An arginine on one of the target's helices meets both chains of the starting antibody, hydrogen-bonding to the heavy-chain backbone and pairing with a light-chain aspartate. The target is an ImmA/IrrE family metallo-endopeptidase from Prevotellaceae, or possibly one domain of it, and the binder is an antibody Fv.

Target: MTEQEIYIDRYDWTVHVMYDVHAKDAMKIRRHLRDLGCSGIPLEDACNLVLEGEANKGITYSNVDVRKSVVVIGWTTSKAECMNSLSHEMLHVVQHISEQFLINMYGEEACYLLGGLVQACYRRKG

Starting binder: VH: QVQLQESGPGLVKPSQTLSLTCSFSGFSLSTGGYFIGWIRQPSGKGLEWLAHIYSKDIIQYNPSLKSRLTISKDTSKNQVSLKITSVTAADTAVYFCARLNGYTWAFDSWGQGTLVTVSS VL: DIQMTQSTSSLSASVGDRVTITCRASQSISKDLNWYQQKPGKAVKLLIYWASSLASGVPSRFSGSGSGTDYTLTISSLQQEDFATYFCQQAYDYPFTFGQGTKLEIK

Here is the predicted structure of the unmutated complex.
Amino acid sequence: MTEQEIYIDRYDWTVHVMYDVHAKDAMKIRRHLRDLGCSGIPLEDACNLVLEGEANKGITYSNVDVRKSVVVIGWTTSKAECMNSLSHEMLHVVQHISEQFLINMYGEEACYLLGGLVQACYRRKG
Amino acid sequence: QVQLQESGPGLVKPSQTLSLTCSFSGFSLSTGGYFIGWIRQPSGKGLEWLAHIYSKDIIQYNPSLKSRLTISKDTSKNQVSLKITSVTAADTAVYFCARLNGYTWAFDSWGQGTLVTVSS
Amino acid sequence: DIQMTQSTSSLSASVGDRVTITCRASQSISKDLNWYQQKPGKAVKLLIYWASSLASGVPSRFSGSGSGTDYTLTISSLQQEDFATYFCQQAYDYPFTFGQGTKLEIK
């Protein structure tokens, strides 16, 4: 498992990304979600998804009060599958930021935000 | 009606391998999000976590003891075993098995414990 | 490793007393703290998980609180069956570690 933090200065938003997540990483994933305020059934479901080897379905959780998101990208066998999962989860981050800052999801601002996030992830992951 | 019970040799000589078995009932490792863990307590001392195992052989060991520990499961018998190699007097303790809840990450059901003494 | 410290090893109290047991972590553990009760000859019992959540079947006189590094277990009105040793344990990071224990004695 590798980790990255991406700070988005314009929105004062931090995205914590975890790559190549396996079932053995479940407690570390749980810890990050708990630190961000996740609890109850959503927390249990996320932990079970990782424990059952289904982390490649992706997890995105955001706490709008502290402007932070946690993103889980499961282990994949190809770069194409990794990019698919990564793009999917980063769109959820864009949606969460857009809800707080009233960004038009059909406008260019959302497109540039998504592109910037994916670019930052690609530079780290590669 | 969750129940766990430890069984072990009682007495082990220094340098030998200590083998422990946890037999459990009232839950399944394959469907409940549960681990089985081992915790020990030397006489009059605190508790020390040793290892735990999930139904898919997801395993974690205490790093201070990792080179001497092996945990394994037999799902068909509802049993988990722990082996500790090269024992010394410092391994004399009561050994507990306990169920770790993968949601709460708390040991929510414990066995009664079994005393193991390492002596010549 | 995260060190868990229970500064009091032994307490004497009477039935009906309010008792507070403290536990300190060497770093913040985000409320991933459990409390256990141990009596001689009995299985260890989980009392509190997530710092403040009462485990199933545990009497409401038990409560937990705290955040960051400092956590407490409170027994609001001590009963005869509550004389035991109490352990805190962090579940934030491996290895899981326990406090040294606080023995609660009658009188």

All structures and binding outcomes here are computed, with no experiment behind them. Numbering runs sequentially along each chain, and residues marked heavy-chain or light-chain belong to the binder.

Q: Is the heavy-chain W105Y mutant predicted to bind worse than the starting design?

A: No, better, and it becomes the running best. In CDR-H3, tyrosine rests against target Met27 and Arg30, as tryptophan does, so the local contacts hardly explain the gain. Elsewhere, heavy-chain Tyr103 reaches target Leu43, and target Arg31 switches its salt bridge from light-chain Asp93 to Asp32.

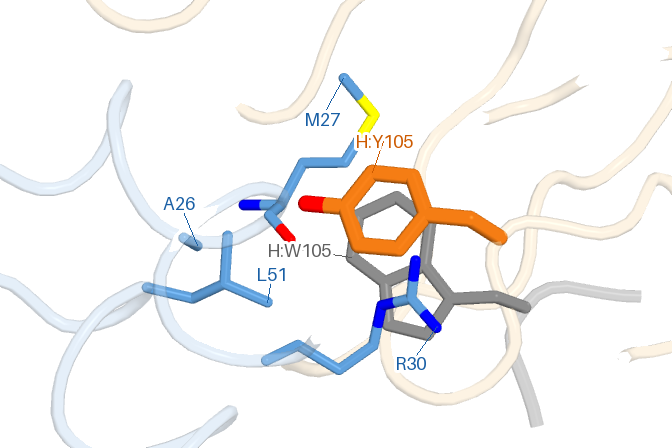
Heavy-chain W105Y, with the old side chain gray, the new one orange, and target Met27 and Arg30 blue. Dashes in these pictures mark polar contacts in a single prediction; a bond that most other predictions lack is treated as absent in the text.

Q: Is heavy-chain G33R with G102D worth pursuing?

A: Not for binding, which is predicted to be unchanged. Where the glycines only graze the surface, the arginine meets target Glu44 and the aspartate meets target Leu51. A carboxylate is a poor partner for leucine, which may offset the added contact.

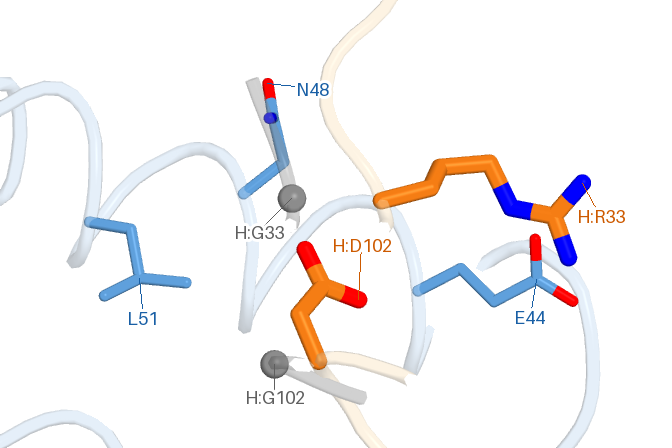
Heavy-chain G33R and G102D beside target Glu44, Asn48 and Leu51.

Q: Would swapping the running best for heavy-chain Y105Q improve our hit?

A: No, it is a predicted setback. Glutamine stays against target Arg30 but lets go of Met27. A flexible, polar side chain probably covers that methionine less well than an aromatic ring.

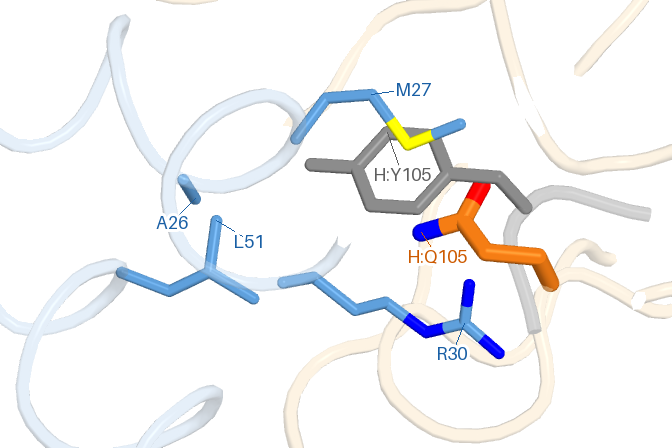
Heavy-chain Y105Q near target Met27 and Arg30.

Q: Should light-chain S30K with A91Y bind worse than the running best?

A: Yes, it is expected to. The CDR-L3 tyrosine gains contact with target Met27 and a hydrogen bond to Arg34, but the CDR-L1 lysine gives up serine's hydrogen bonds to target Arg34 and Asp35. Light-chain Asp32 also loses its salt bridge to target Arg30. Either change could be responsible.

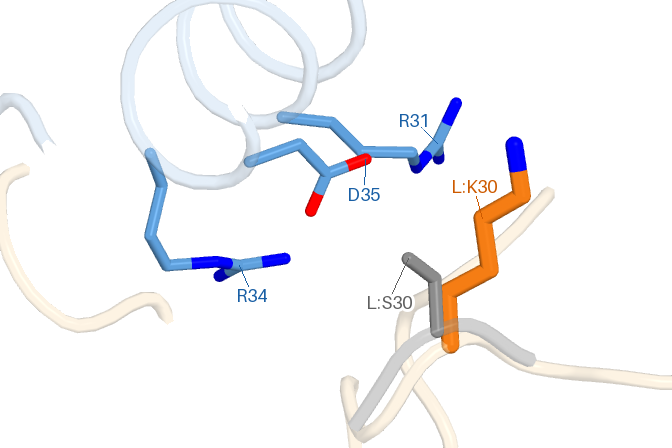
Light-chain S30K beside target Arg31, Arg34 and Asp35.

Q: With heavy-chain Y54W and Y105F, would the binder hold on more firmly?

A: No, less firmly in the model. The CDR-H2 tryptophan still lies against target Leu51 and Glu52, but lacks tyrosine's hydrogen bond to Glu52. The phenylalanine keeps target Met27 and trades Arg30 for Ala26. Both hydroxyls disappear together, so we cannot separate their effects.

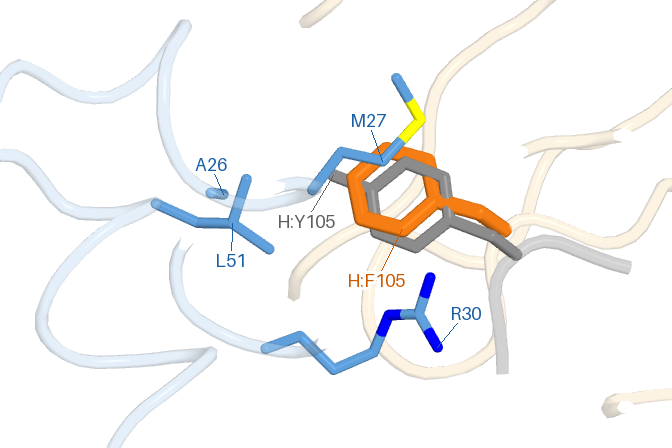
Heavy-chain Y105F with target Ala26, Met27 and Arg30.

Q: Is light-chain D32W predicted to bind worse than the running best?

A: Yes, far worse. This CDR-L1 aspartate forms salt bridges with target Arg30, Arg31 and Arg34. With tryptophan, the binder cannot be placed reliably, plausibly because a bulky neutral ring leaves that cluster of positive charge uncompensated.

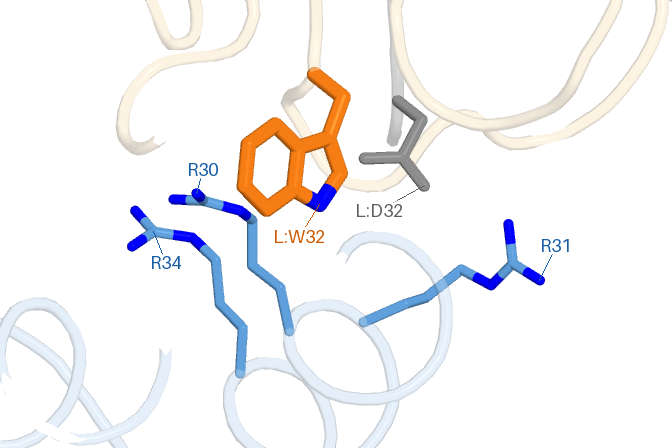
Light-chain D32W with target Arg30, Arg31 and Arg34.

Q: Is the mutant combining heavy-chain Y54H, Y103F and Y105W worth pursuing?

A: No, its predicted binding is far worse. The phenylalanine and tryptophan preserve the packing at their positions, while the histidine loses target Glu52 and only brushes Leu51. That makes heavy-chain position 54 a suspect, though it is not isolated here.

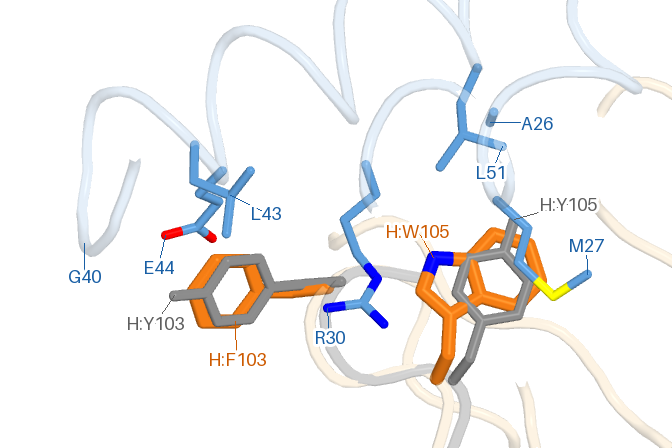
Heavy-chain Y103F and Y105W among target Met27, Arg30, Leu43 and Glu44.

Q: Would adopting heavy-chain Q60E improve our hit?

A: No, the prediction is a lateral move. Neither glutamine nor glutamate makes lasting contact with the target from this CDR-H2 position, and the running best still carries only heavy-chain W105Y.

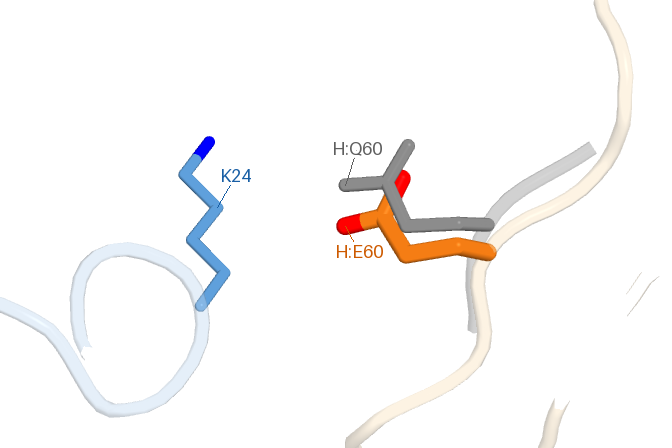
Heavy-chain Q60E with target Lys24.

Q: As we decide what to keep, should heavy-chain G102V and T104N with light-chain F96L bind worse than the running best?

A: No, it is expected to bind better, and all three changes carry forward. Valine settles against target Cys47 and Leu51, a nonpolar patch that glycine scarcely reaches, while heavy-chain Gly33 and Tyr54 gain hydrogen bonds to target Asn48. The asparagine, like threonine, only skims target Arg30, and the leucine loosens contact with target Met27. Valine looks the likeliest contributor, but is not tested alone.

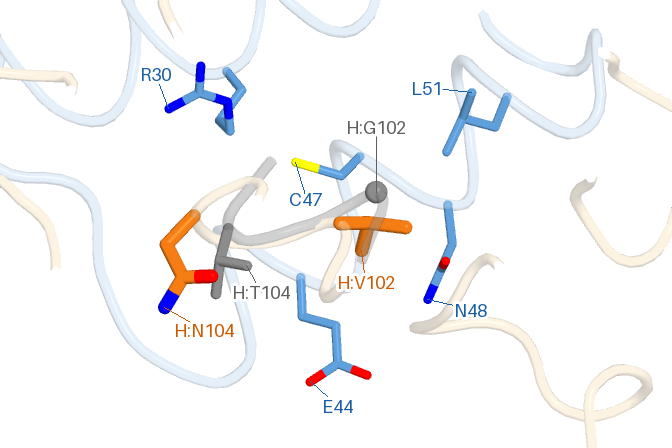
Heavy-chain G102V and T104N near target Arg30, Cys47, Asn48 and Leu51.

Q: Given heavy-chain Y103F with light-chain S30N and Y94R, would the binder grip more firmly?

A: No, the modelled grip is about the same. Phenylalanine loses tyrosine's hydrogen bond to the target Gly40 backbone and moves toward Glu44, Cys47 and Asn48. Asparagine adds hydrogen bonds to target Arg34 and Asp35, and arginine keeps the contact with target Met27. The hydrogen bonds to target Asn48 vanish, so gains and losses may cancel.

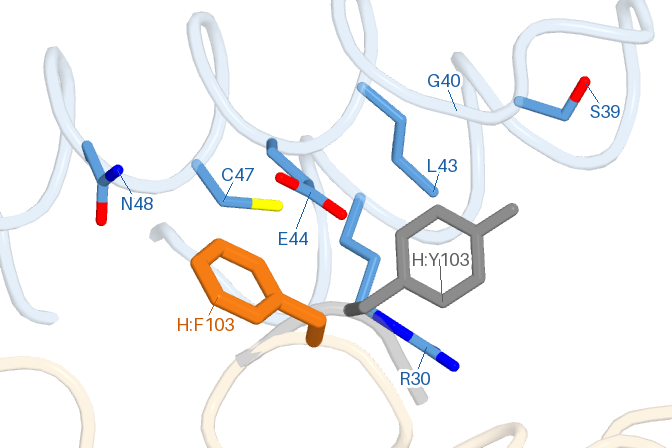
Heavy-chain Y103F among target Gly40, Leu43, Glu44 and Cys47.

Q: Is heavy-chain I58V with Q60E predicted to bind worse than the running best?

A: No, better, and both changes are kept. Valine retains isoleucine's contact with target Ala23 and adds Leu51, while glutamate just grazes target Lys24. Since Q60E alone makes no clear difference on the earlier background, valine is the more plausible cause, although attraction to the lysine may help.

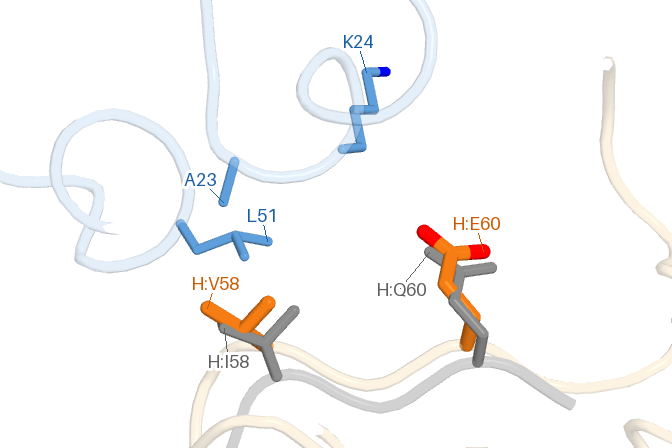
Heavy-chain I58V and Q60E beside target Ala23, Lys24 and Leu51.

Q: Is heavy-chain Y54F with Y105W worth pursuing?

A: Not for predicted binding, which stays level. Phenylalanine keeps target Leu51 without the hydrogen bond to Asn48, and tryptophan covers target Ala26 as well as Met27 and Arg30. The hydroxyl of heavy-chain Tyr54 seems dispensable, at least in this pairing.

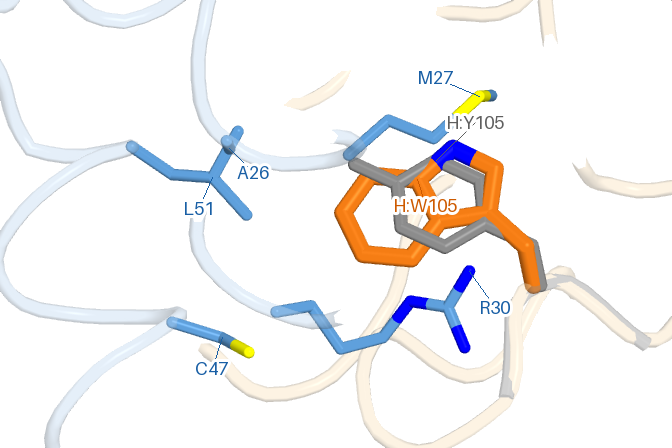
Heavy-chain Y105W with target Ala26, Met27 and Arg30.

Q: Would switching to heavy-chain Y54P and Y105E with light-chain L96F improve our hit?

A: No, it is a large predicted setback. Glutamate forms salt bridges with target Arg30 and Arg34, and phenylalanine regains target Met27. But proline abandons target Asn48 and Leu51, the binder shifts, and heavy-chain Val58 leaves target Ala23 and Leu51. New salt bridges apparently cannot make up for the disturbed fit.

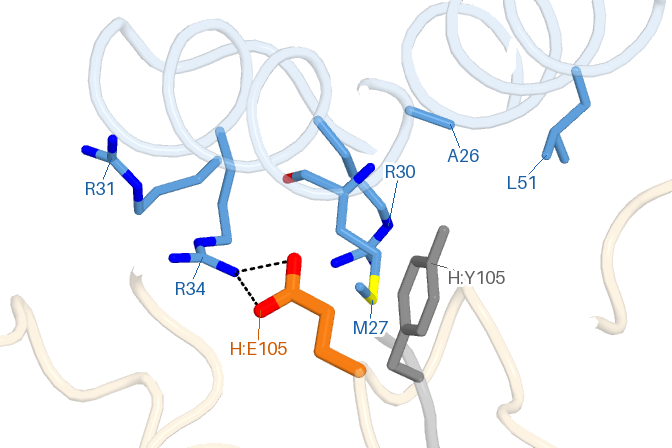
Heavy-chain Y105E near target Met27, Arg30 and Arg34.

Q: Should heavy-chain E60Y and Y103L with light-chain D32R bind worse than the running best?

A: Yes, far worse by prediction, and no trustworthy arrangement emerges from which to read contacts. Repulsion between the new arginine and target Arg30, Arg31 and Arg34 is a reasonable guess, though the heavy-chain changes may contribute.

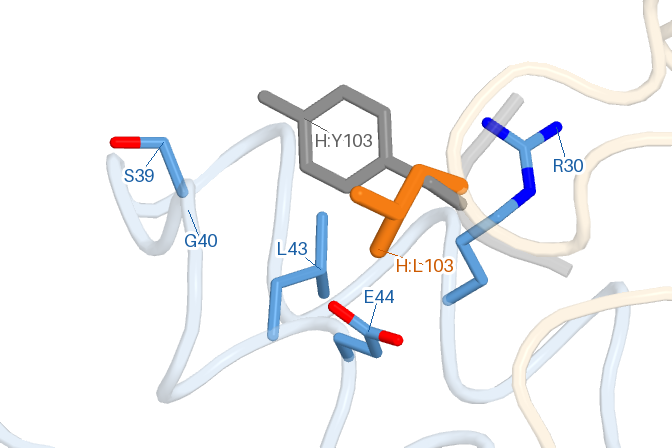
Heavy-chain Y103L with target Ser39, Gly40 and Leu43.

Q: With heavy-chain Y54M, would the binder hold on more firmly?

A: No, less firmly in the model. Methionine still touches target Leu51 but loses the hydrogen bond to Asn48, and heavy-chain Val102 slips off target Cys47. Phenylalanine also lacks that bond yet is tolerated alongside Y105W, so ring shape may matter more.

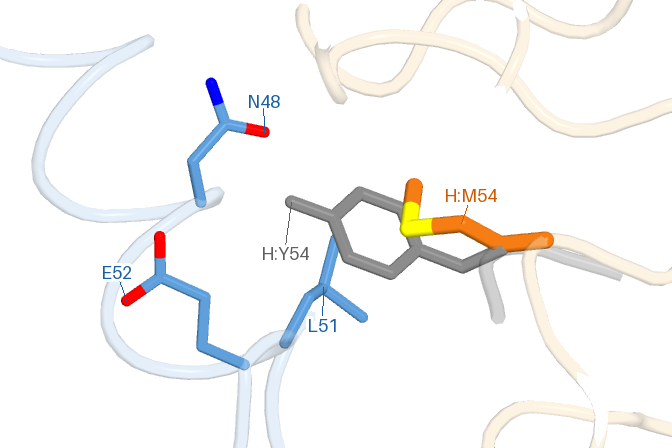
Heavy-chain Y54M beside target Asn48, Leu51 and Glu52.

Q: Is heavy-chain Y105M with light-chain S30E and D32E predicted to bind worse than the running best?

A: Yes, far worse. Methionine keeps target Met27 and Arg30. Light-chain Glu30 brings a negative charge close to target Asp35, and light-chain Glu32 bridges target Arg30 and Arg34 but misses Arg31. Repulsion, an overlong acid and the missing ring could each play a part.

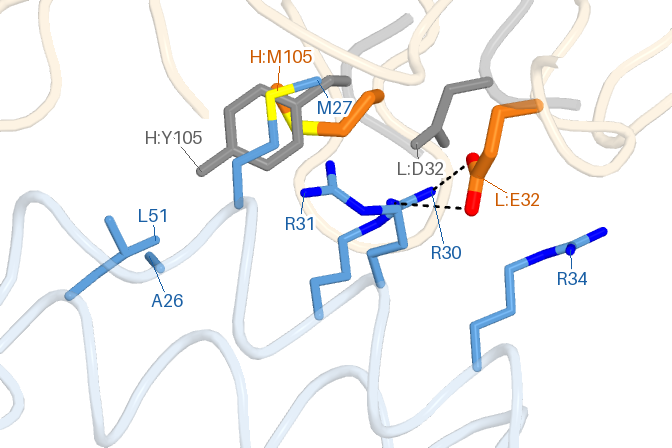
Light-chain D32E and heavy-chain Y105M with target Met27, Arg30, Arg31 and Arg34.

Q: Is heavy-chain Y54L worth pursuing?

A: No, it is predicted to bind worse. Like methionine, leucine keeps target Leu51 and drops the hydrogen bond to Asn48, suggesting that being hydrophobic is not enough here.

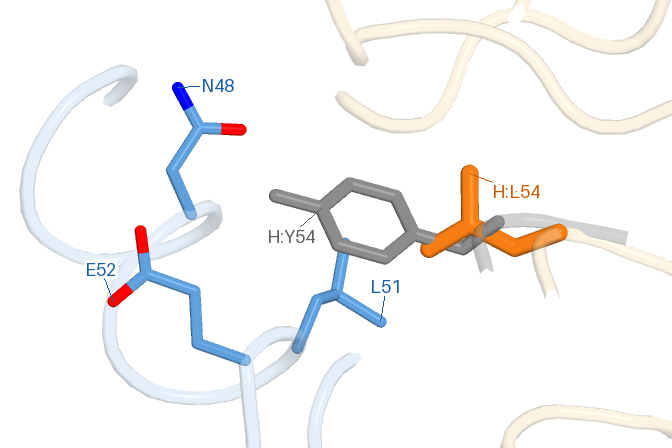
Heavy-chain Y54L beside target Asn48, Leu51 and Glu52.

The overall best carries heavy-chain I58V, Q60E, G102V, T104N and W105Y with light-chain F96L. Its interface is confidently modelled, and it is predicted to bind far better than the start.

Final binder: VH: QVQLQESGPGLVKPSQTLSLTCSFSGFSLSTGGYFIGWIRQPSGKGLEWLAHIYSKDVIEYNPSLKSRLTISKDTSKNQVSLKITSVTAADTAVYFCARLNVYNYAFDSWGQGTLVTVSS VL: DIQMTQSTSSLSASVGDRVTITCRASQSISKDLNWYQQKPGKAVKLLIYWASSLASGVPSRFSGSGSGTDYTLTISSLQQEDFATYFCQQAYDYPLTFGQGTKLEIK

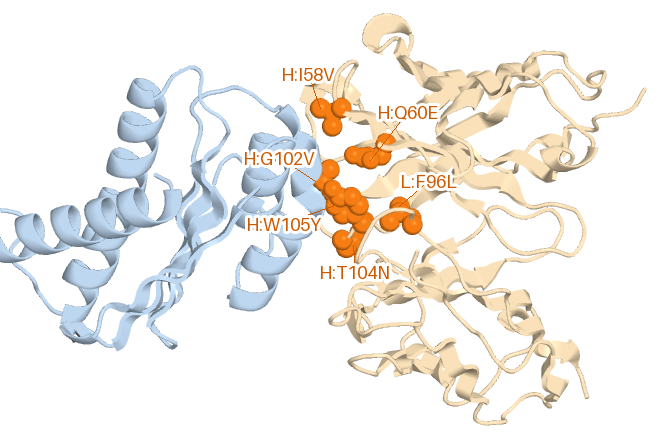
The final complex, with the target pale blue, the binder pale orange and the changed side chains as orange spheres.

So what does this target want? The predictions favor a short acid, light-chain Asp32, facing target Arg30, Arg31 and Arg34, with light-chain Trp50 and Tyr92 lying against that cluster. Over target Met27 and Arg30 they favor an aromatic ring at heavy-chain 105, where tyrosine wins the direct comparisons. Heavy-chain Tyr103 covers target Ser39, Gly40 and Leu43.

Around target Leu51, they favor compact nonpolar valines at heavy-chain 58 and 102, though both arrive with other changes, and tyrosine or perhaps phenylalanine at heavy-chain 54. They argue against methionine or leucine at heavy-chain 54, glutamine at heavy-chain 105 and, most strongly, replacing light-chain Asp32: every mutant that does so, alone or in combination, is predicted to bind far worse.